Researcher: How does a binder cover a helical surface where hydrophobic patches lie among acidic, basic and uncharged polar side chains? The target is an HPt domain-containing protein from Pseudomonadota, and the design is a 76-residue minibinder.

Target sequence: MDESVIDRAVYAELRDTTGAEFVAELVDTFIEEGPGMLAELRAARVESNAERFRRAAHSLKSNGRTFGAVKLTALAREFELKGLDADPVRDVGGLAALEAEYARAVAELKALRNG

Starting binder: HLTPEELQRQILAQARENVKQSFIVRRLLAKIGAAEASGRTSPQEIADYKRSYEAVVGFVYRVEVESLAEKARLRQ

Predicted complex (target, then binder):
Amino acid sequence: MDESVIDRAVYAELRDTTGAEFVAELVDTFIEEGPGMLAELRAARVESNAERFRRAAHSLKSNGRTFGAVKLTALAREFELKGLDADPVRDVGGLAALEAEYARAVAELKALRNG
Amino acid sequence: HLTPEELQRQILAQARENVKQSFIVRRLLAKIGAAEASGRTSPQEIADYKRSYEAVVGFVYRVEVESLAEKARLRQ
């Protein structure tokens, strides 16, 4: 059942494993590094660099999964699997949808960090 | 044509490489190194950071293993 942007059970496990203060630092790191990962996807598509594209998609998928960002992870997984062959024009708003989901994940992670 | 055991070894090896490339893990390792180099962080605080680092490494590793195992199943 996926009723939220962040799977609370996954986030709780991360927090329990690392401690509340440290998980906040992990969230901050994700917030700081995420824009660079998104920029890597955009740059790799512009360059038609399939390996660079898949690496950036994998990074977003892995980090999304670490924090329980279920929808972000699913979108990133599709880009990792399909690579440049995903045809962003046919997947209207593909990278834009990923960027929007990242923004939603950040907003929820900030709320969880502060709660 | 991999046996189940060979496939598992490949998944674990790839997961270890993916953990090394994780920016979360790399950022935390850099924080530990900086704290050690500064001389201003107590030995106990450094030990606590290292414990948290090991916990994060274990968590990310598990995520990578699960992700790679899923990928292997989908390729069959």

Modeller: It has to bury the hydrophobic patches while leaving polar groups with partners or water. This binder starts out using mainly its second and third helices. All structures and effects here come from computation, not from experiment.

Researcher: The first trial pairs R62K and E70M in the binder's third helix. Is the variant predicted to be affinity-enhancing, affinity-reducing or neutral?

Modeller: Neutral. Binder R62 loses its salt bridge to target E13, and binder E70 its bridge to target R65. Neither replacement finds a lasting partner. New contacts elsewhere, including a hydrogen bond from binder Y49 to target E25, may compensate. The starting binder remains the best design so far.

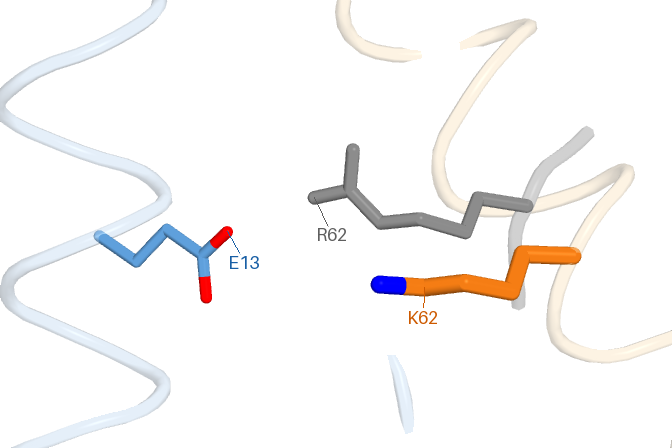
Binder R62K near target E13, with the old side chain in gray, the new one in orange and the target residue in blue. Each close-up shows one of several predicted models, with close polar atoms joined by dashes; the text follows the consensus of the predictions, so the two can differ.

Researcher: With K31Y in its second helix, is the binder expected to hold the target more tightly?

Modeller: No, about as tightly in the prediction, so the mutation is not kept. The lysine's salt bridge to target E25 gives way to packing against target F22 and E25 and a hydrogen bond to target E21, apparently an even exchange.

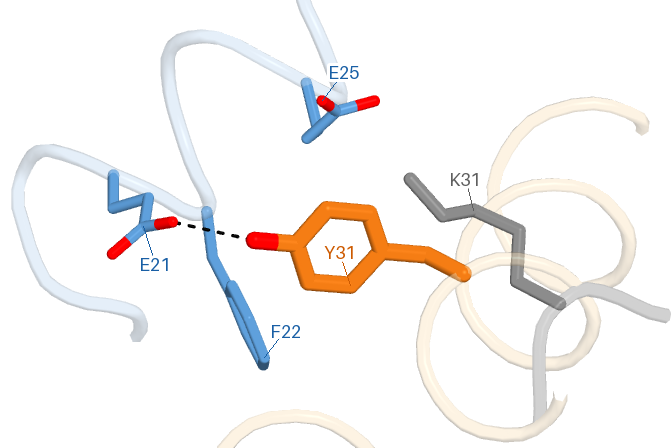
Binder K31Y with target E21, F22 and E25.

Researcher: True or false: the binder mutation R62H changes predicted binding very little.

Modeller: True. The shorter, mostly uncharged histidine gives up the bridge to target E13 and makes no stable contact. As in the first trial, that bridge looks dispensable. With nothing gained, arginine stays.

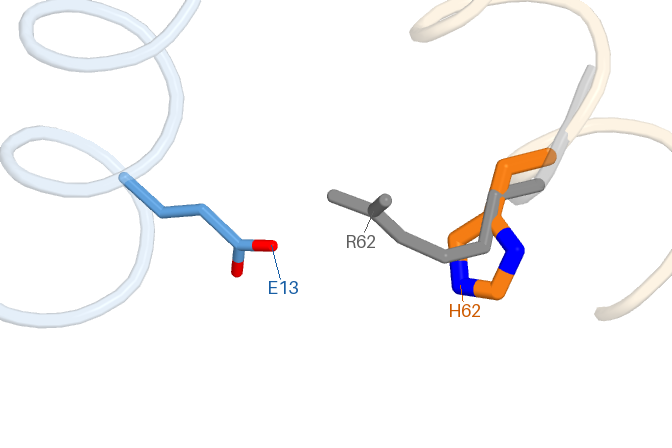
Binder R62H beside target E13.

Researcher: What happens to binding with F23N, in the binder's second helix?

Modeller: It is predicted to stay put. Phenylalanine rests against target T29, E33, M37 and N63. Asparagine still touches M37 and forms hydrogen bonds to E33 and N63, which may make up for the missing ring on this partly polar patch. The mutation is not carried forward.

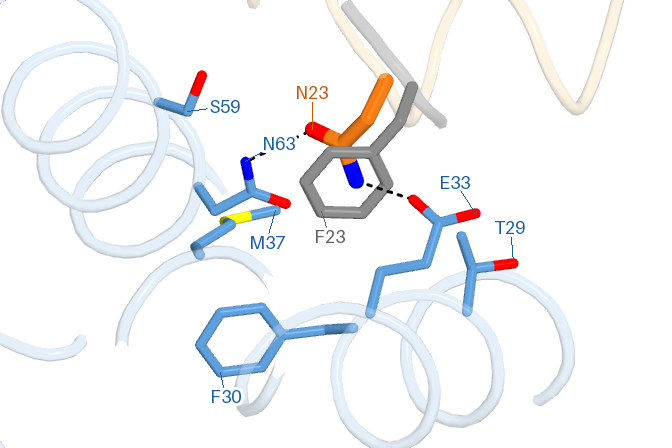
Binder F23N among target T29, F30, E33, M37, S59 and N63.

Researcher: How would you classify E64R, in the binder's third helix?

Modeller: Affinity-reducing, by prediction. Binder E64 hydrogen-bonds to target H58 and S62, whereas the arginine variant cannot be placed reliably on the target. Replacing a hydrogen-bond acceptor with a longer, positive donor plausibly disrupts that pairing.

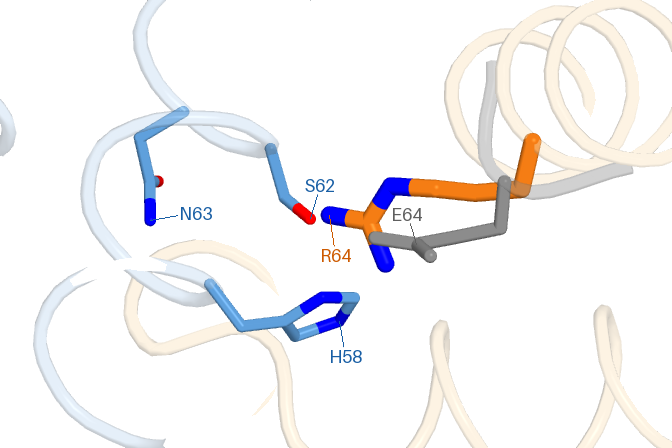
Binder E64R with target H58, S62 and N63.

Researcher: Does the binder with E64K bind more tightly than the best design so far?

Modeller: No, it is predicted to bind far less tightly. Again there is no trustworthy bound arrangement, and lysine cannot accept hydrogen bonds from target H58 and S62 as glutamate can. The contacts do not explain why it fares worse than arginine.

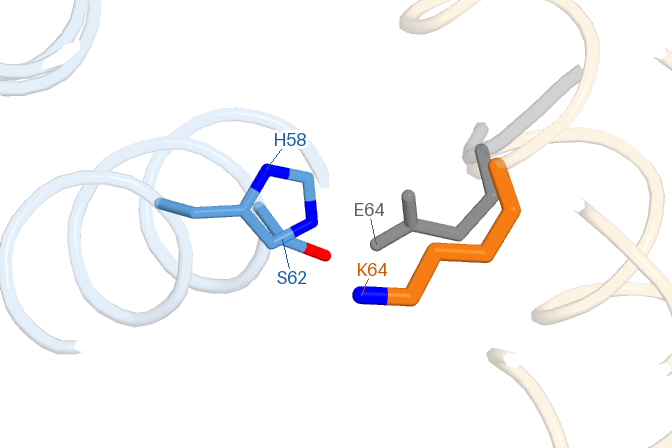
Binder E64K, laid onto the earlier design's pose, with target H58 and S62.

Researcher: True or false: N18M in the binder's first helix, together with E64M, changes binding very little.

Modeller: False; predicted binding deteriorates sharply, and the binder's placement becomes uncertain. Both original residues hydrogen-bond to target H58, and the glutamate also to target S62. Methionine is a poor substitute in such bonds, though the damage cannot be divided between the mutations.

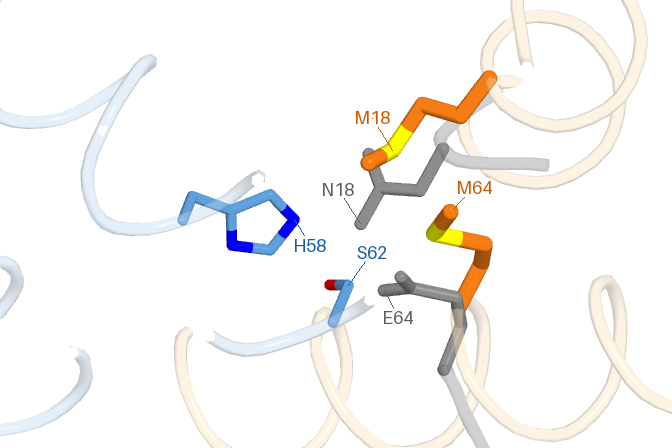
Binder E64M and N18M with target H58 and S62.

Researcher: What happens when the binder carries K31R and E64L?

Modeller: Binding is expected to go down. Arginine could in principle preserve the bridge to target E25, but there is no dependable pose to show it. Leucine cannot hydrogen-bond to target H58 or S62. Given the other replacements of binder E64, that loss is the likelier cause, although this trial does not isolate it. Glutamate stays.

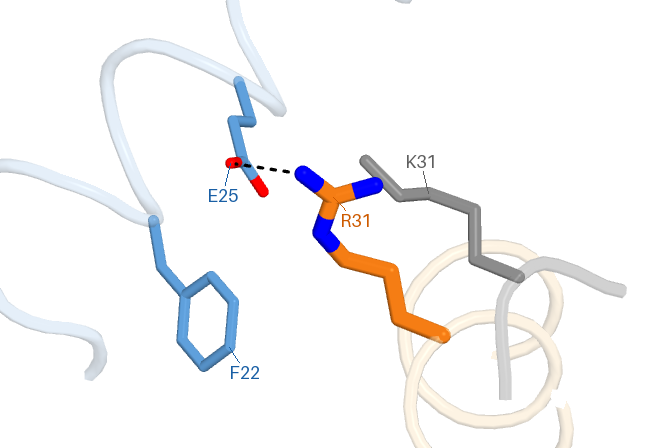
Binder K31R near target F22 and E25.

Researcher: Is the binder's charge reversal K31E enhancing, reducing or neutral?

Modeller: Neutral for computed affinity. The bridge to target E25 becomes a close approach of two negative charges, while binder Y49 gains a hydrogen bond to that same glutamate. The new bond, or screening by water, may soften the repulsion. The starting design still stands.

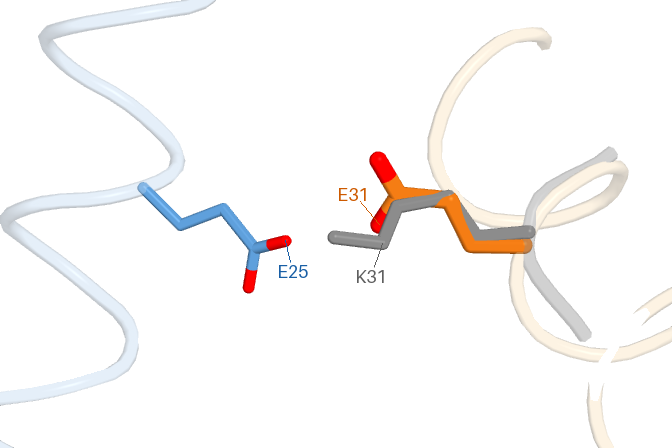
Binder K31E beside target E25.

Researcher: Does L28R, in the binder's second helix, give tighter predicted binding?

Modeller: Yes, much tighter, and this becomes the best design so far. Leucine touches only target F22. Arginine keeps that contact, reaches target L26 and forms a salt bridge with target E25. Its hydrocarbon stem and charged tip seem suited to this border between hydrophobic and acidic surface. Elsewhere, binder I24 meets target T29 and binder S52 hydrogen-bonds to the backbone of target T18, while binder S67 loses a hydrogen bond to target K61.

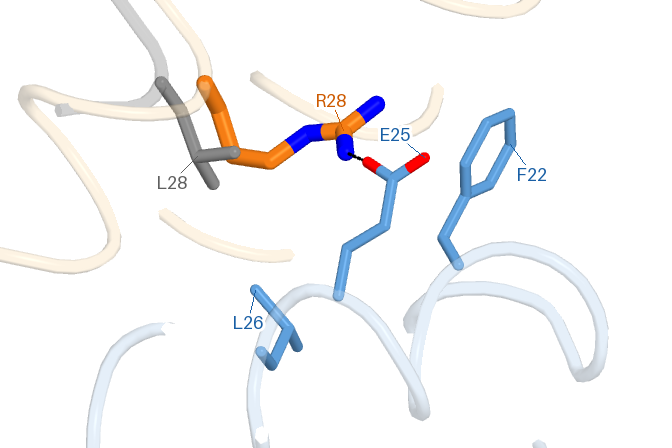
Binder L28R with target F22, E25 and L26.

Researcher: True or false: adding A55Y to that binder's third helix changes binding very little.

Modeller: False; modelled binding deteriorates greatly. Alanine sits against target T17 and T18, and with tyrosine no convincing complex emerges. There is probably too little room for a ring, so alanine is retained.

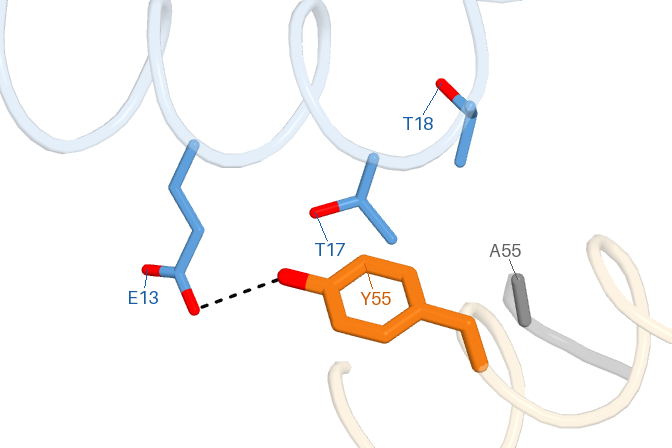
Binder A55Y with target E13, T17 and T18.

Researcher: What happens with I24L in the binder's second helix and F59I in its third?

Modeller: Predicted binding goes up, and both are carried forward. Binder I24 touches target T29, while leucine there also reaches target L26 and F67. At binder position 59, isoleucine keeps the ring's contacts with target L14 and T17 but drops those with E13 and T66. Binder N18 also loses its hydrogen bond to target H58. A better hydrophobic fit may outweigh these losses, but neither mutation can take the credit alone.

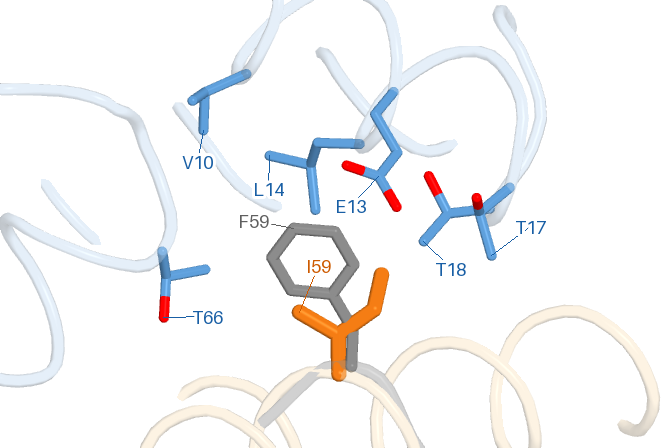
Binder F59I among target V10, E13, L14, T17, T18 and T66.

Researcher: How does V56L, in the binder's third helix, classify against the best design so far?

Modeller: As affinity-reducing in the prediction. Valine contacts target T18 and L26, whereas leucine keeps only L26, and binder R28 loses its own contact with that residue. The longer side chain may disturb the packing around it, so valine remains.

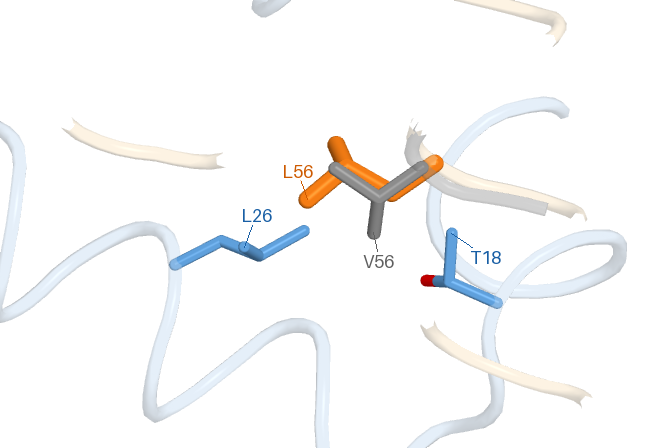
Binder V56L with target T18 and L26.

Researcher: Is the binder with F23V expected to bind more tightly?

Modeller: No, less tightly, so it is set aside. Valine touches target E33 and M37, just as phenylalanine now does. However, binder R28, A55 and S67 lose contacts with target L26, T18 and K61, respectively, although binder E64 gains packing against target H58. Valine offers neither the ring's bulk nor asparagine's hydrogen bonds, which may let the binder shift.

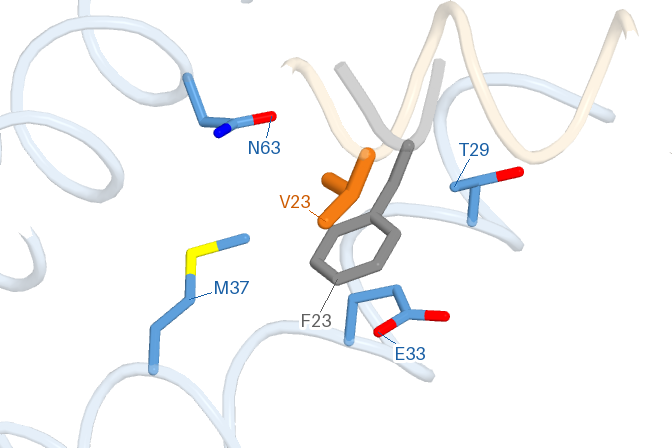
Binder F23V with target T29, E33, M37 and N63.

Researcher: True or false: the binder mutations F23L and R28A together change binding very little.

Modeller: False; computed binding deteriorates, and neither is kept. Leucine retains target E33 but loses M37. Alanine retains target F22 but loses L26 and the bridge to E25. Binder R27 and K31 also lose bridges to target E33 and E25, respectively, though R27 gains a hydrogen bond to target T29. Removing binder R28 probably contributes, given its earlier benefit, but the two effects are not separated.

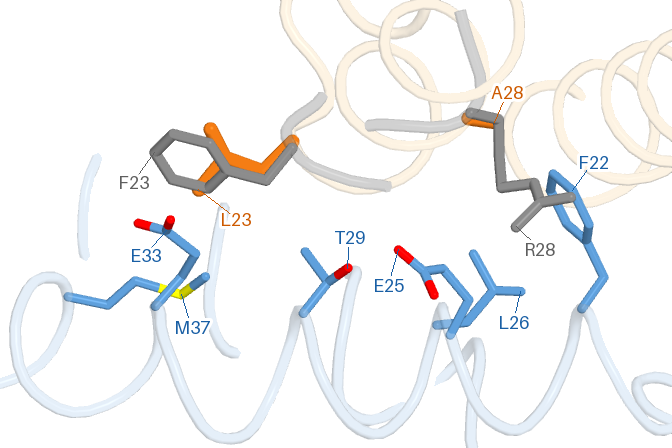
Binder F23L and R28A with target F22, E25, L26, T29, E33 and M37.

Researcher: What happens to binding with K71D, in the binder's third helix?

Modeller: It is predicted to fall, so the mutation is dropped. Lysine lies against target E80. Aspartate gains a bridge to target K61 but brings a negative charge close to E80. Other contacts rearrange, with gains at target H58 and K61 and packing lost at target T17, F22 and L26. Repulsion and lost packing may together outweigh the new bonds.

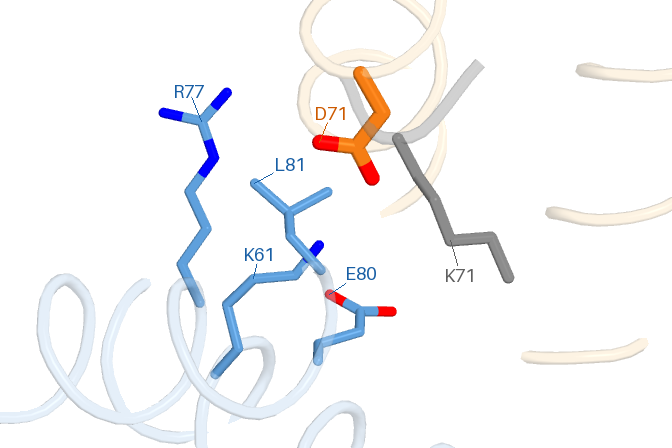
Binder K71D with target K61, R77, E80 and L81.

Researcher: And how would you classify the binder mutation K71H?

Modeller: Affinity-enhancing, by prediction, and it is kept. Histidine preserves the contact with target E80 and adds target L81, while binder L74 comes to rest against target R77. A compact, mostly neutral ring may fit here without the repulsion that aspartate brings.

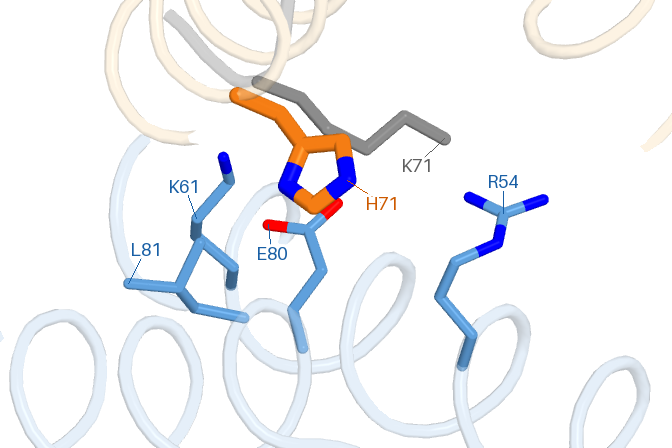
Binder K71H with target R54, K61, E80 and L81.

Researcher: Which design ranks highest overall?

Modeller: The binder carrying I24L, L28R, F59I and K71H. Its predicted binding is far better than that of the starting design, and its interface is modelled with confidence.

Its sequence is: HLTPEELQRQILAQARENVKQSFLVRRRLAKIGAAEASGRTSPQEIADYKRSYEAVVGIVYRVEVESLAEHARLRQ

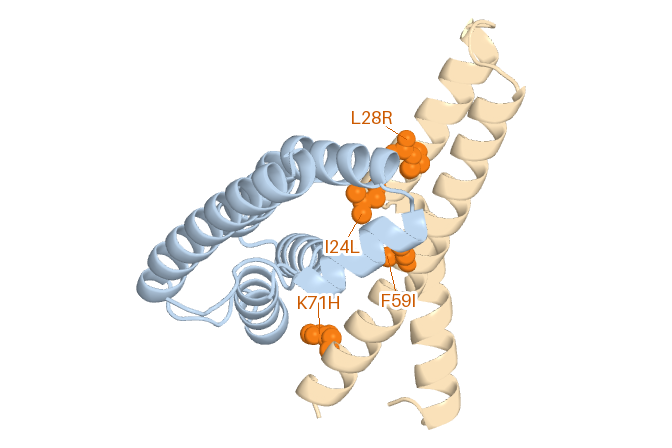
The whole final complex, with the target in pale blue, the binder in pale orange and the side chains that differ from the start as orange spheres.

Researcher: What does this target want from a binder?

Modeller: On the binder's second helix, the predictions favor hydrophobic packing bordered by positive charge. The clearest case is binder R28, which covers target F22 and L26 while pairing with E25. Binder L24 adds packing and is favored together with I59 on the third helix. Binder position 23 accepts phenylalanine or, in the starting background, a hydrogen-bonding asparagine.

On the binder's third helix, they favor small side chains at 55 and 56, alanine and valine, facing the target's T17, T18 and L26 patch. They also favor glutamate at binder position 64 to hydrogen-bond with target H58 and S62, and histidine at binder position 71 against target E80 and L81. The salt bridges from binder K31, R62 and E70 appear more negotiable.

The binder changes to avoid, according to the predictions, are extra bulk at 55 or 56, valine at 23, aspartate at 71, giving up the arginine at 28, and a positive or hydrophobic side chain in place of the glutamate at 64.